Designing a minibinder for nucleoid-associated protein J4F46_00670

The binder covers a largely hydrophobic surface on the nucleoid-associated protein J4F46_00670, made of two helical stretches and nearby loops, with polar residues along its edges. Every structure and binding effect described here is computed; none is measured.

Target sequence: MNRQKRRQAKRQQGKQQSQSQAQAHQPLAMLQKVQEELESLTVEGSAGGGVVKVVITGKQTVESVEIAPEAIEDLEMLQDLITAAVNDGLTKSQELASEKIGALTGGMNIPGLT

Starting binder, 92 residues: SNESKSDKKDKKEIRRLLRQLEKADDLDDQIKLLKQIIEVMKKLGASSDLINFFETIYALVELYKDADEKIRKALRKILKTVAKKGLIIFNQ

The two are predicted to dock like this:
Amino acid sequence: MNRQKRRQAKRQQGKQQSQSQAQAHQPLAMLQKVQEELESLTVEGSAGGGVVKVVITGKQTVESVEIAPEAIEDLEMLQDLITAAVNDGLTKSQELASEKIGALTGGMNIPGLT
Amino acid sequence: SNESKSDKKDKKEIRRLLRQLEKADDLDDQIKLLKQIIEVMKKLGASSDLINFFETIYALVELYKDADEKIRKALRKILKTVAKKGLIIFNQ
């Protein structure tokens, strides 16, 4: 166990050094990958144990809403569940987008910096 | 050197805009500065990788400029980093 962790750490250190040189030569590709991940990002917000489910995009838009048929019997409860599900999805979407964008602040290189 | 007077002017303008971008704290101002920097880099004939990088940053910022404050704060930090590293390139 401890020998395996030391070998992993040593391999990780060697890969980090090689990847640092590669990142100095490909900063545009790294940025484009994050952009693609953000454009395809979706999350599911839910409420009422799944009675209302929404799909929220990385752009903070609603892609779809799914409502269990039984929920339509109580309009005021349904309105509350939709609000809760949308807010749950918006929070999750904002957290994931923030993580991906925040990762760019710590190690981003620009073409022309060696 | 073969650097023209027009090229020296464009590099000076890019440095001026990058210093303004580094100091700006409003995303709308930063977006306008970024667009101006891209246009002067195109006039100068900067490398396509550098121009594409700045255009990709511009597109990312435009996509999230109206997001919540946490995301907007991260965008402002990215733009300050881009400005600082751009100045290193153009101060040579």
């Amino acid at each position: 166990m401890n020998r395996q962790k030391r070998r992993q750490a040593k391999r990780q250190q060697g890969k980090q050094q090689s990847q640092s040189q590669a990142q100095a030569h490909q900063p545009l590709a790294m940025l484009q990958k994050v952009q693609e991940e953000l454009e395809s990002l979706t999350v599911e917000g839910s409420a009422g144990g799944g009675v209302v489910k929404v799909v929220i995009t990385g752009k903070q838009t609603v892609e779809s809403v799914e409502i269990a048929p039984e929920a339509i019997e109580d309009l005021e409860m349904l309105q509350d569940l939709i609000t809760a599900a949308v807010n749950d999805g918006l929070t999750k979407s904002q957290e994931l987008a923030s993580e991906k964008i925040g990762a760019l602040t710590g190690g981003m290189n620009i073409p022309g910096l060696t | 050197s073969n650097e023209s007077k027009s090229d020296k002017k464009d590099k000076k303008e890019i440095r001026r805009l990058l210093r303004q971008l580094e100091k700006a704290d409003d995303l709308d101002d930063q977006i306008k500065l970024l667009k101006q920097i891209i246009e002067v880099m195109k006039k100068l004939g900067a490398s396509s990788d550098l121009i594409n990088f700045f255009e990709t940053i511009y597109a990312l910022v435009e996509l999230y400029k109206d997001a919540d404050e946490k995301i907007r704060k991260a965008l402002r930090k990215i733009l300050k980093t881009v400005a600082k590293k751009g100045l290193i390139i153009f101060n040579q």

The binder's third helix lays Phe53, Thr56 and Ile57 against target Leu31, while its Tyr64 reaches target Leu38, Gly58, Ala97 and Ile101. Its fourth helix runs from target Ser98 to the target's tail, around Met108, Ile110 and Leu113. Each mutant is made from, and compared with, the current lead, which is initially the starting binder. Residues belong to the binder unless marked as the target's.

1. Is binding better after Asn52→Asp/Leu63→Val/Tyr64→Phe, or not? Prediction: not, it is far worse. Asp52 still touches target Leu28, and Val63 trades target Lys59 for Glu39. Phe64 has no hydroxyl to hydrogen-bond with the backbone of target Gly58, and of tyrosine's four partners it keeps only target Leu38. That loss is a likely cause, though the three mutations are not separated.

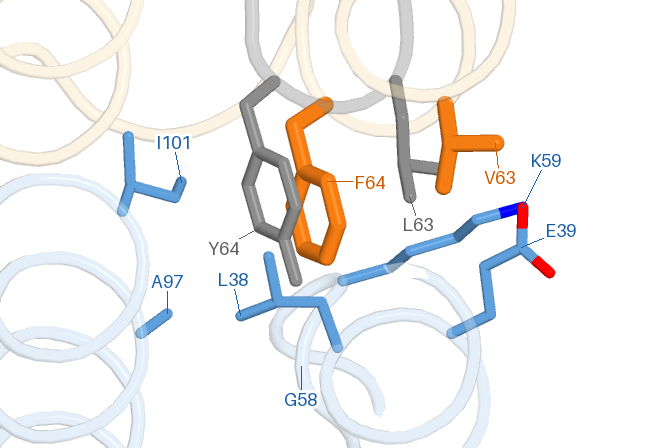
Tyr64→Phe/Leu63→Val near target Leu38, Glu39, Gly58 and Lys59, with old side chains gray, new ones orange and target residues blue. Each close-up shows one of several predicted models, with close polar atoms joined by dashes; the text follows the consensus of the predictions, so the two can differ.

2. Does Lys85→Tyr weaken the interaction with the target? Prediction: yes, it weakens it. In the fourth helix, Lys85 hydrogen-bonds to the backbone of target Met108 and lies against target Ile110 and Leu113. Tyrosine keeps only the Ile110 contact, the binder shifts, and Asp49 and Phe53 lose their contacts with target Pro111. A rigid ring seems to suit this tail less well than a flexible chain ending in an amine.

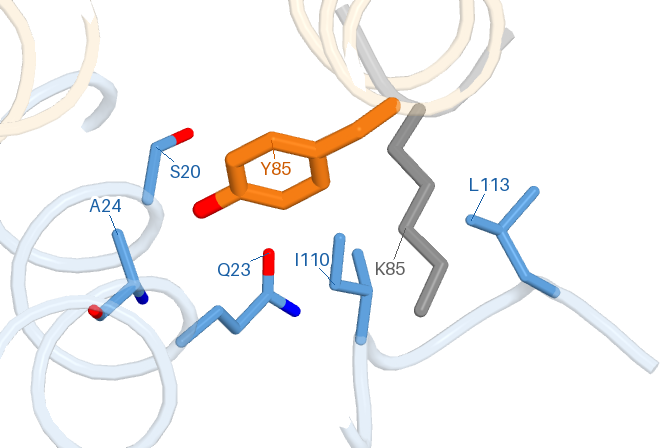
Lys85→Tyr with target Ile110 and Leu113.

3. True or false: Asp49→Leu/Leu60→Trp/Ala74→Trp makes the binder weaker. Prediction: true, much weaker. No reliable bound structure emerges. In the current lead, Asp49 meets target Pro111, while Leu60 and Ala74 only graze the target's helices. Two tryptophans may overfill those gaps, but the blame cannot be assigned.

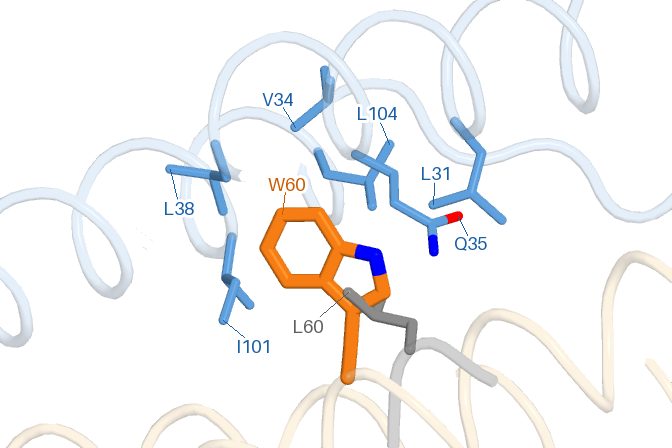
Leu60→Trp among target Leu31, Leu38, Ile101 and Leu104.

4. Should Ile89→Trp be considered a downgrade from the current lead? Prediction: yes, a downgrade. Near the end of the fourth helix, Ile89 rests on target Ile110 and Leu113. Tryptophan keeps Leu113 but exchanges Ile110 for target Gly112, and Val82 also loses target Ile110. The broad ring apparently fits against that side chain less well than isoleucine does.

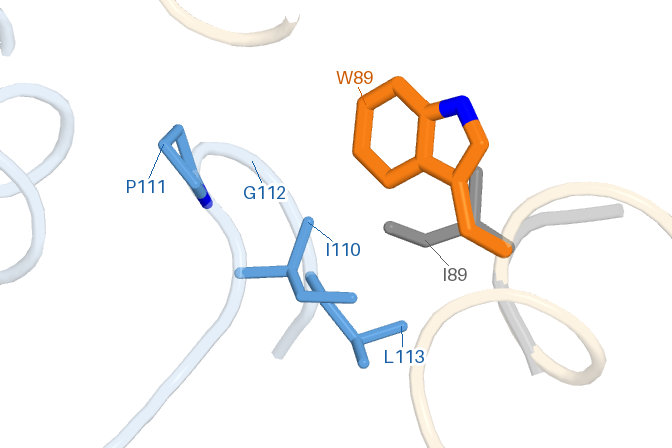
Ile89→Trp beside target Ile110, Gly112 and Leu113.

5. Is binding lower or higher after Leu63→His/Tyr64→Phe/Ile89→Val? Prediction: much lower. The complex is too uncertain to show new contacts. The mutations replace the leucine against target Lys59, remove the hydroxyl bonded to target Gly58 and shorten the side chain on target Ile110. Tyr64→Phe is shared with mutant 1, which adds suspicion without isolating it.

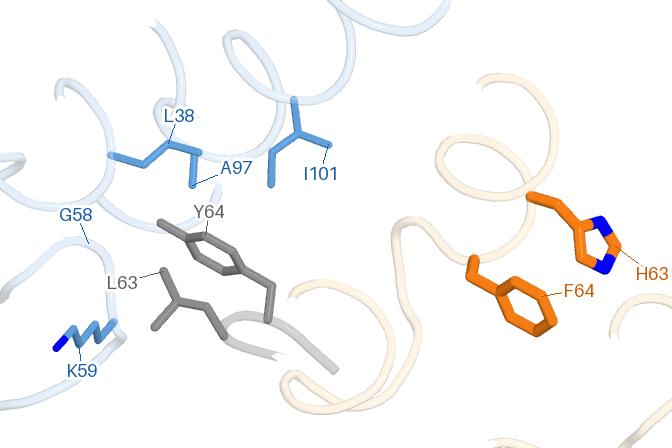
Tyr64→Phe/Leu63→His near target Leu38, Gly58 and Lys59.

6. Is Leu50→Ile/Asp68→Glu/Ala74→Val deleterious to binding? Prediction: yes, severely. Position 50 stays marginal, and in the loop between the helices, Glu68 only brushes target Gln94, which Asp68 contacts fully. Val74 gains target Ile101, but Tyr64, Lys70 and Ile78 lose target Gly58, Ser98 and Leu104, respectively. One new hydrophobic contact does not appear to repay this wider loosening.

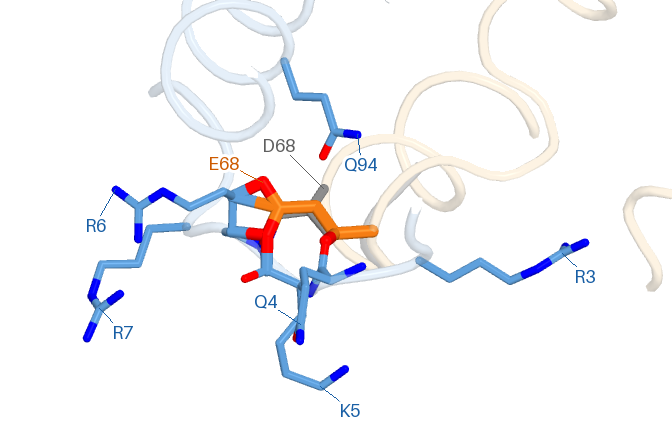
Asp68→Glu with target Gln94 and the target's Arg3 to Arg7 stretch.

7. Does binding improve with Asn52→Gln, or not? Prediction: it improves. Both amides lie against target Leu28 from the third helix, and Asp49 now touches that leucine too. Glutamine's extra methylene may cover it better without adding charge. This mutant becomes the current lead.

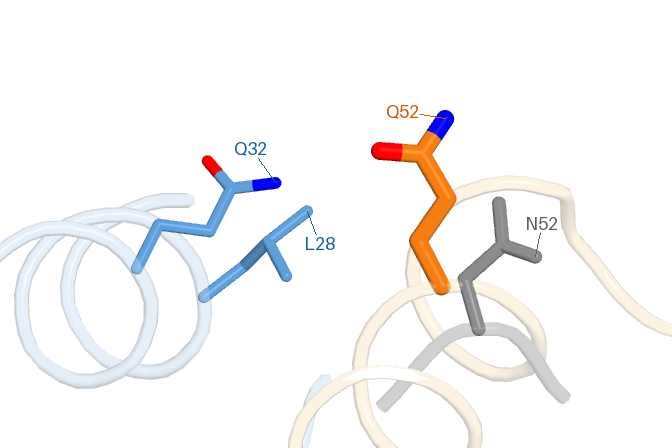
Asn52→Gln beside target Leu28 and Gln32.

8. Does Asp68→Thr/Lys85→Asn/Ile89→Thr weaken the interaction? Prediction: yes, it does. Thr68 still meets target Gln94. Asn85 keeps the bond to the backbone of target Met108 but loses the current lead's bond to target Asn109 and its contact with target Leu113. Thr89 hardly reaches the tail. Shorter, polar side chains probably cover this hydrophobic stretch poorly, though no mutation is tested alone.

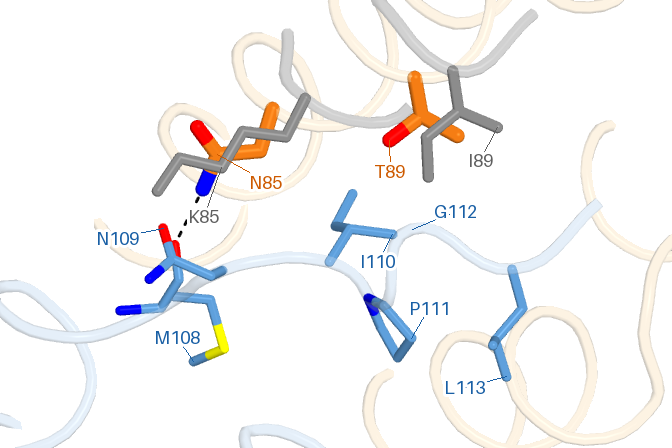
Lys85→Asn/Ile89→Thr along target Met108, Asn109, Ile110 and Leu113.

9. True or false: Thr56→Gln/Ile78→Phe/Ile88→Lys makes the binder weaker. Prediction: false, its binding barely shifts. Gln56 adds a contact with target Leu28 and a hydrogen bond to target Gln35, while Asp49 and Phe53 lose that leucine. Phe78 keeps isoleucine's partners, target Leu104, Thr105 and Met108, and Lys88 keeps target Leu113. Gains and losses may cancel, and the mutations are not carried forward.

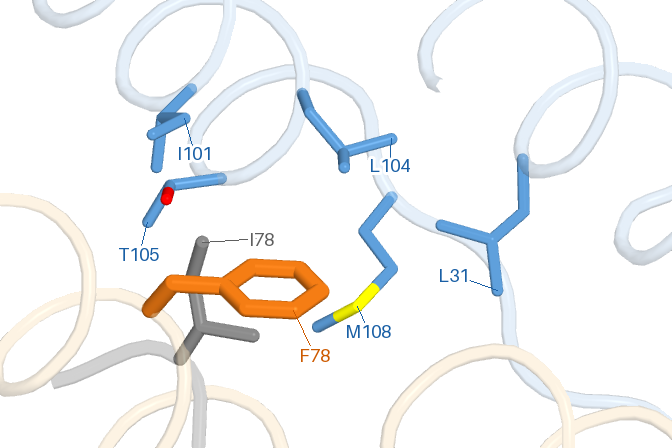
Ile78→Phe facing target Leu104, Thr105 and Met108.

10. Is Thr56→Gln on its own a downgrade? Prediction: yes, a large one. The binder has no dependable placement. Compact Thr56 sits against target Leu31, Gln32 and Gln35, where a longer chain may be hard to accommodate. Since mutant 9 tolerates the same glutamine, its effect seems to depend on the accompanying mutations.

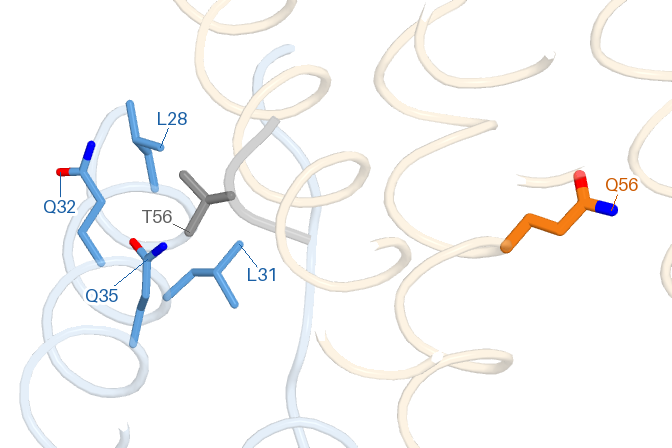
Thr56→Gln against target Leu28, Leu31, Gln32 and Gln35.

11. Is binding lower or higher after Asp49→Met/Asp68→Asn/Ile89→Val? Prediction: far lower. The mutations remove negative charges beside target Leu28 and Gln94 and trim the side chain on target Ile110. With no trustworthy complex, contacts cannot say which matters.

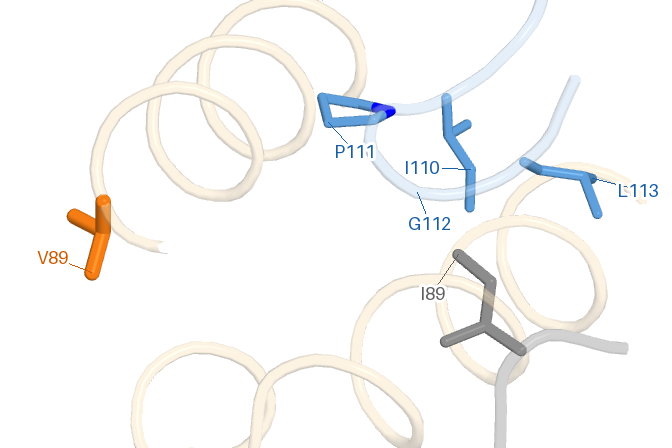
Ile89→Val beside target Ile110, Pro111 and Leu113.

12. Is Ala59→Pro deleterious? Prediction: yes, binding suffers. The light touch of Ala59 on target Gln35 disappears, as does the contact of Ile57 with target Met108. Proline lacks the backbone NH that a helix uses for hydrogen bonding, so it probably distorts the third helix.

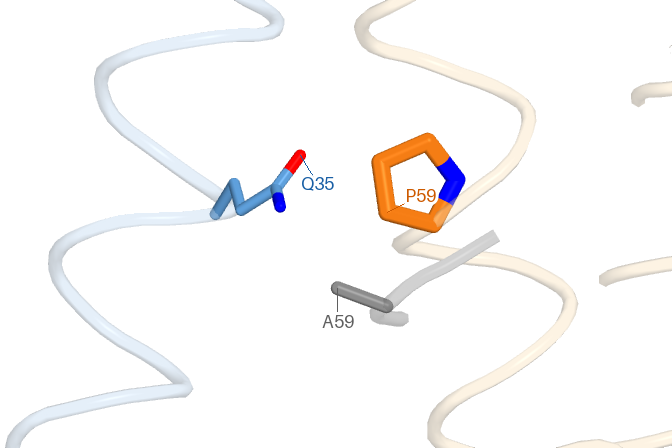
Ala59→Pro opposite target Gln35.

13. Is binding better after Thr56→Gln/Lys77→Leu/Ile89→His, or not? Prediction: not, it is much worse. No convincing binding arrangement is found. Lys77 originally lies on target Thr105, and Ile89 on the target's tail. Thr56→Gln alone is already very costly, so little can be learned about the other two mutations.

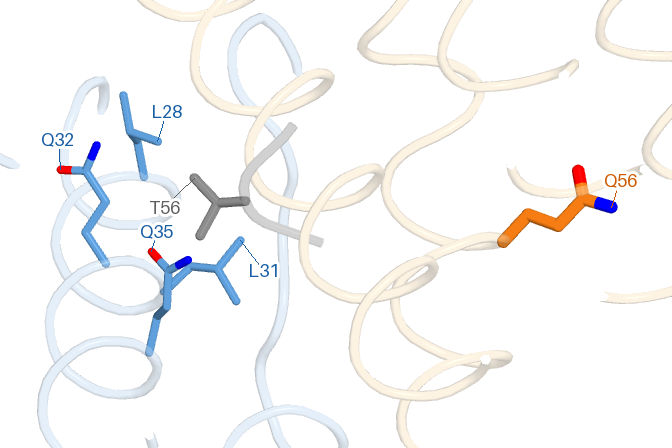
Thr56→Gln with target Leu31, Gln32 and Gln35.

14. Does Asp49→Glu weaken the interaction? Prediction: no, it is essentially unaffected. Glutamate keeps both the charge and the contacts with target Leu28 and Pro111, so this edge position seems to have room for either length. The current lead stays.

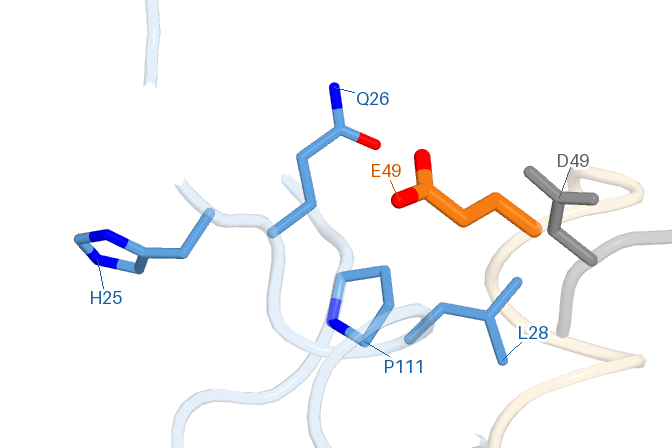
Asp49→Glu near target Leu28 and Pro111.

15. True or false: Ile57→Leu/Ala59→Ser/Asn91→Thr makes the binder weaker. Prediction: false, it binds about as well. Leu57 loses target Met108 and only skims target Leu31, Ser59 grazes target Gln35 as alanine does, and position 91 makes no lasting contact. The reduced packing has no evident cost, and the current lead is kept.

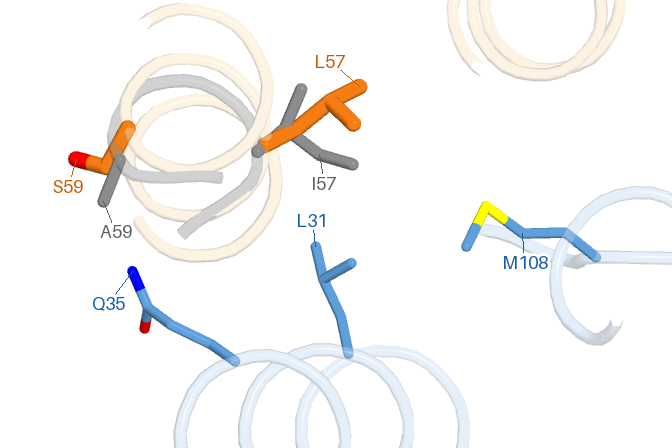
Ile57→Leu/Ala59→Ser near target Leu31, Gln35 and Met108.

16. Should Ala59→Val count as a downgrade? Prediction: no, essentially a lateral move. Valine makes fuller contact with target Gln35, but covering a polar rim residue apparently earns little, and it is not adopted. With serine also tolerated, the trouble with proline looks like a backbone effect.

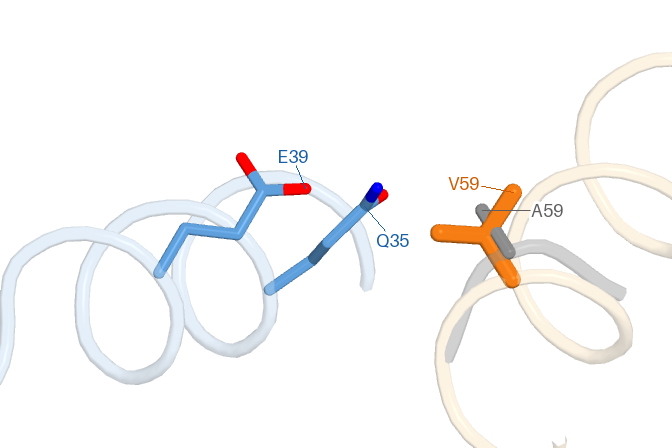
Ala59→Val beside target Gln35 and Glu39.

17. Is binding lower or higher after Asp49→Glu/Ala74→Asp/Ile78→Phe? Prediction: higher. Where Ala74 scarcely reaches the target, Asp74 hydrogen-bonds to target Ser98 and rests against target Ile101. Glu49 and Phe78 keep their predecessors' partners. Elsewhere, Leu60 gains target Leu38 and Asp68 bonds to target Gln60, while Ile57 loses target Met108 and Tyr64 loses target Ile101.

Asp49→Glu is neutral alone, so a carboxylate pairing with the serine hydroxyl is a plausible source of the gain, but the aromatic Phe78 may contribute too. All three mutations enter the current lead.

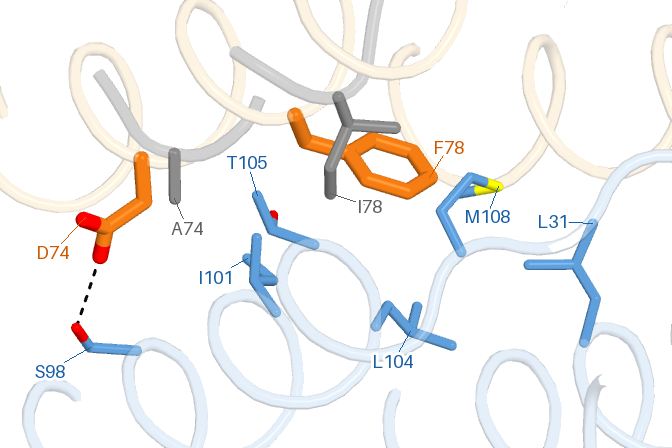
Ile78→Phe/Ala74→Asp along target Ser98, Ile101, Leu104, Thr105 and Met108.

18. Is Lys70→Gln deleterious? Prediction: no, it is neutral. At the start of the fourth helix, glutamine keeps the contact with target Gln94 but drops lysine's hydrogen bond to target Ser98. That bond seems dispensable, perhaps because Asp74 also engages the serine. Lys70 is retained.

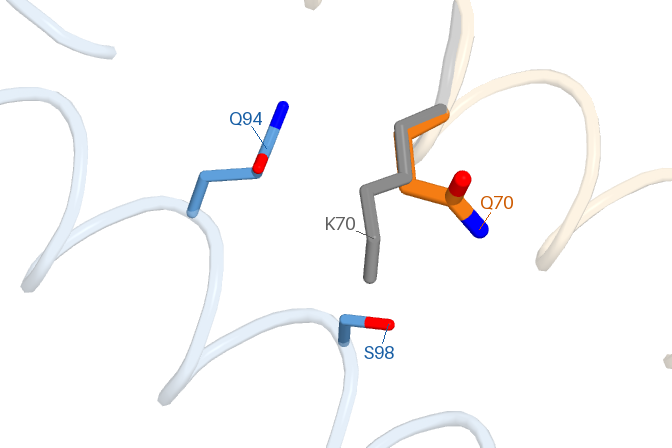
Lys70→Gln with target Gln94 and Ser98.

19. Is binding better after Leu60→Ser/Thr81→Leu/Lys85→Leu, or not? Prediction: not, it is far worse. The bound structure becomes unreliable. Serine removes the hydrophobic side chain against target Leu38, and the leucines replace two polar-tipped residues lying on target Met108. Either change could be responsible.

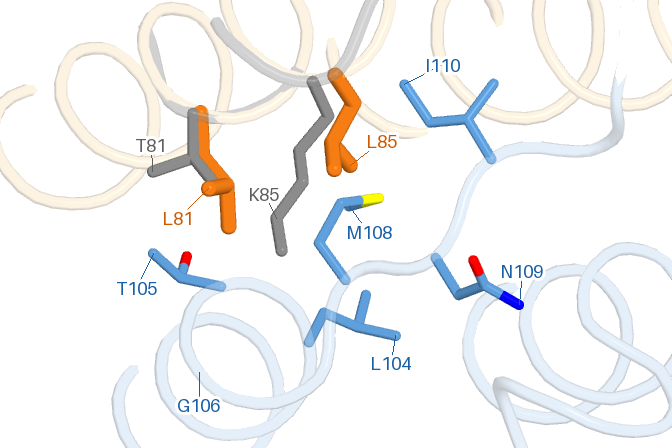
Lys85→Leu/Thr81→Leu near target Thr105, Met108 and Ile110.

The best design overall is mutant 17, which carries Asp49→Glu/Asn52→Gln/Ala74→Asp/Ile78→Phe relative to the start. It is predicted to bind far better than the starting binder, and its interface is modelled with confidence.

Final binder: SNESKSDKKDKKEIRRLLRQLEKADDLDDQIKLLKQIIEVMKKLGASSELIQFFETIYALVELYKDADEKIRKDLRKFLKTVAKKGLIIFNQ

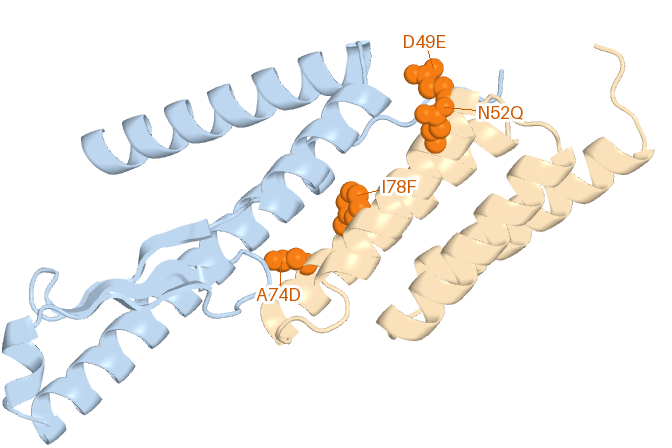
The final complex, with the target pale blue, the binder pale orange and side chains that differ from the start as orange spheres.

The predictions favor a hydrophobic center on this target. Phe53, never mutated here, spans target Pro27, Leu28, Leu31 and the tail. Leu60, Leu63 and Tyr64 cover target Leu38, and Ile71, Leu75 and Phe78 follow the target helix from Ala97 to Thr105. A compact threonine is the safer choice at 56, and tyrosine at 64, although phenylalanine there is only tried in combinations. The target's tail favors the long, flexible Lys85 and the aliphatic Ile89.

Around that center, the predictions favor polar side chains that reach a partner: glutamine at 52 against target Leu28 and, less certainly, aspartate at 74 for target Ser98 and at 68 for target Gln60 and Gln94. Position 49 accepts either acid, and 70 accepts lysine or glutamine. They argue against proline at 59, a lone glutamine substitution at 56, and large rings at 85 or 89. On the weaker evidence of combined mutations, they also discourage tryptophans at 60 and 74 and short polar residues against the target's tail.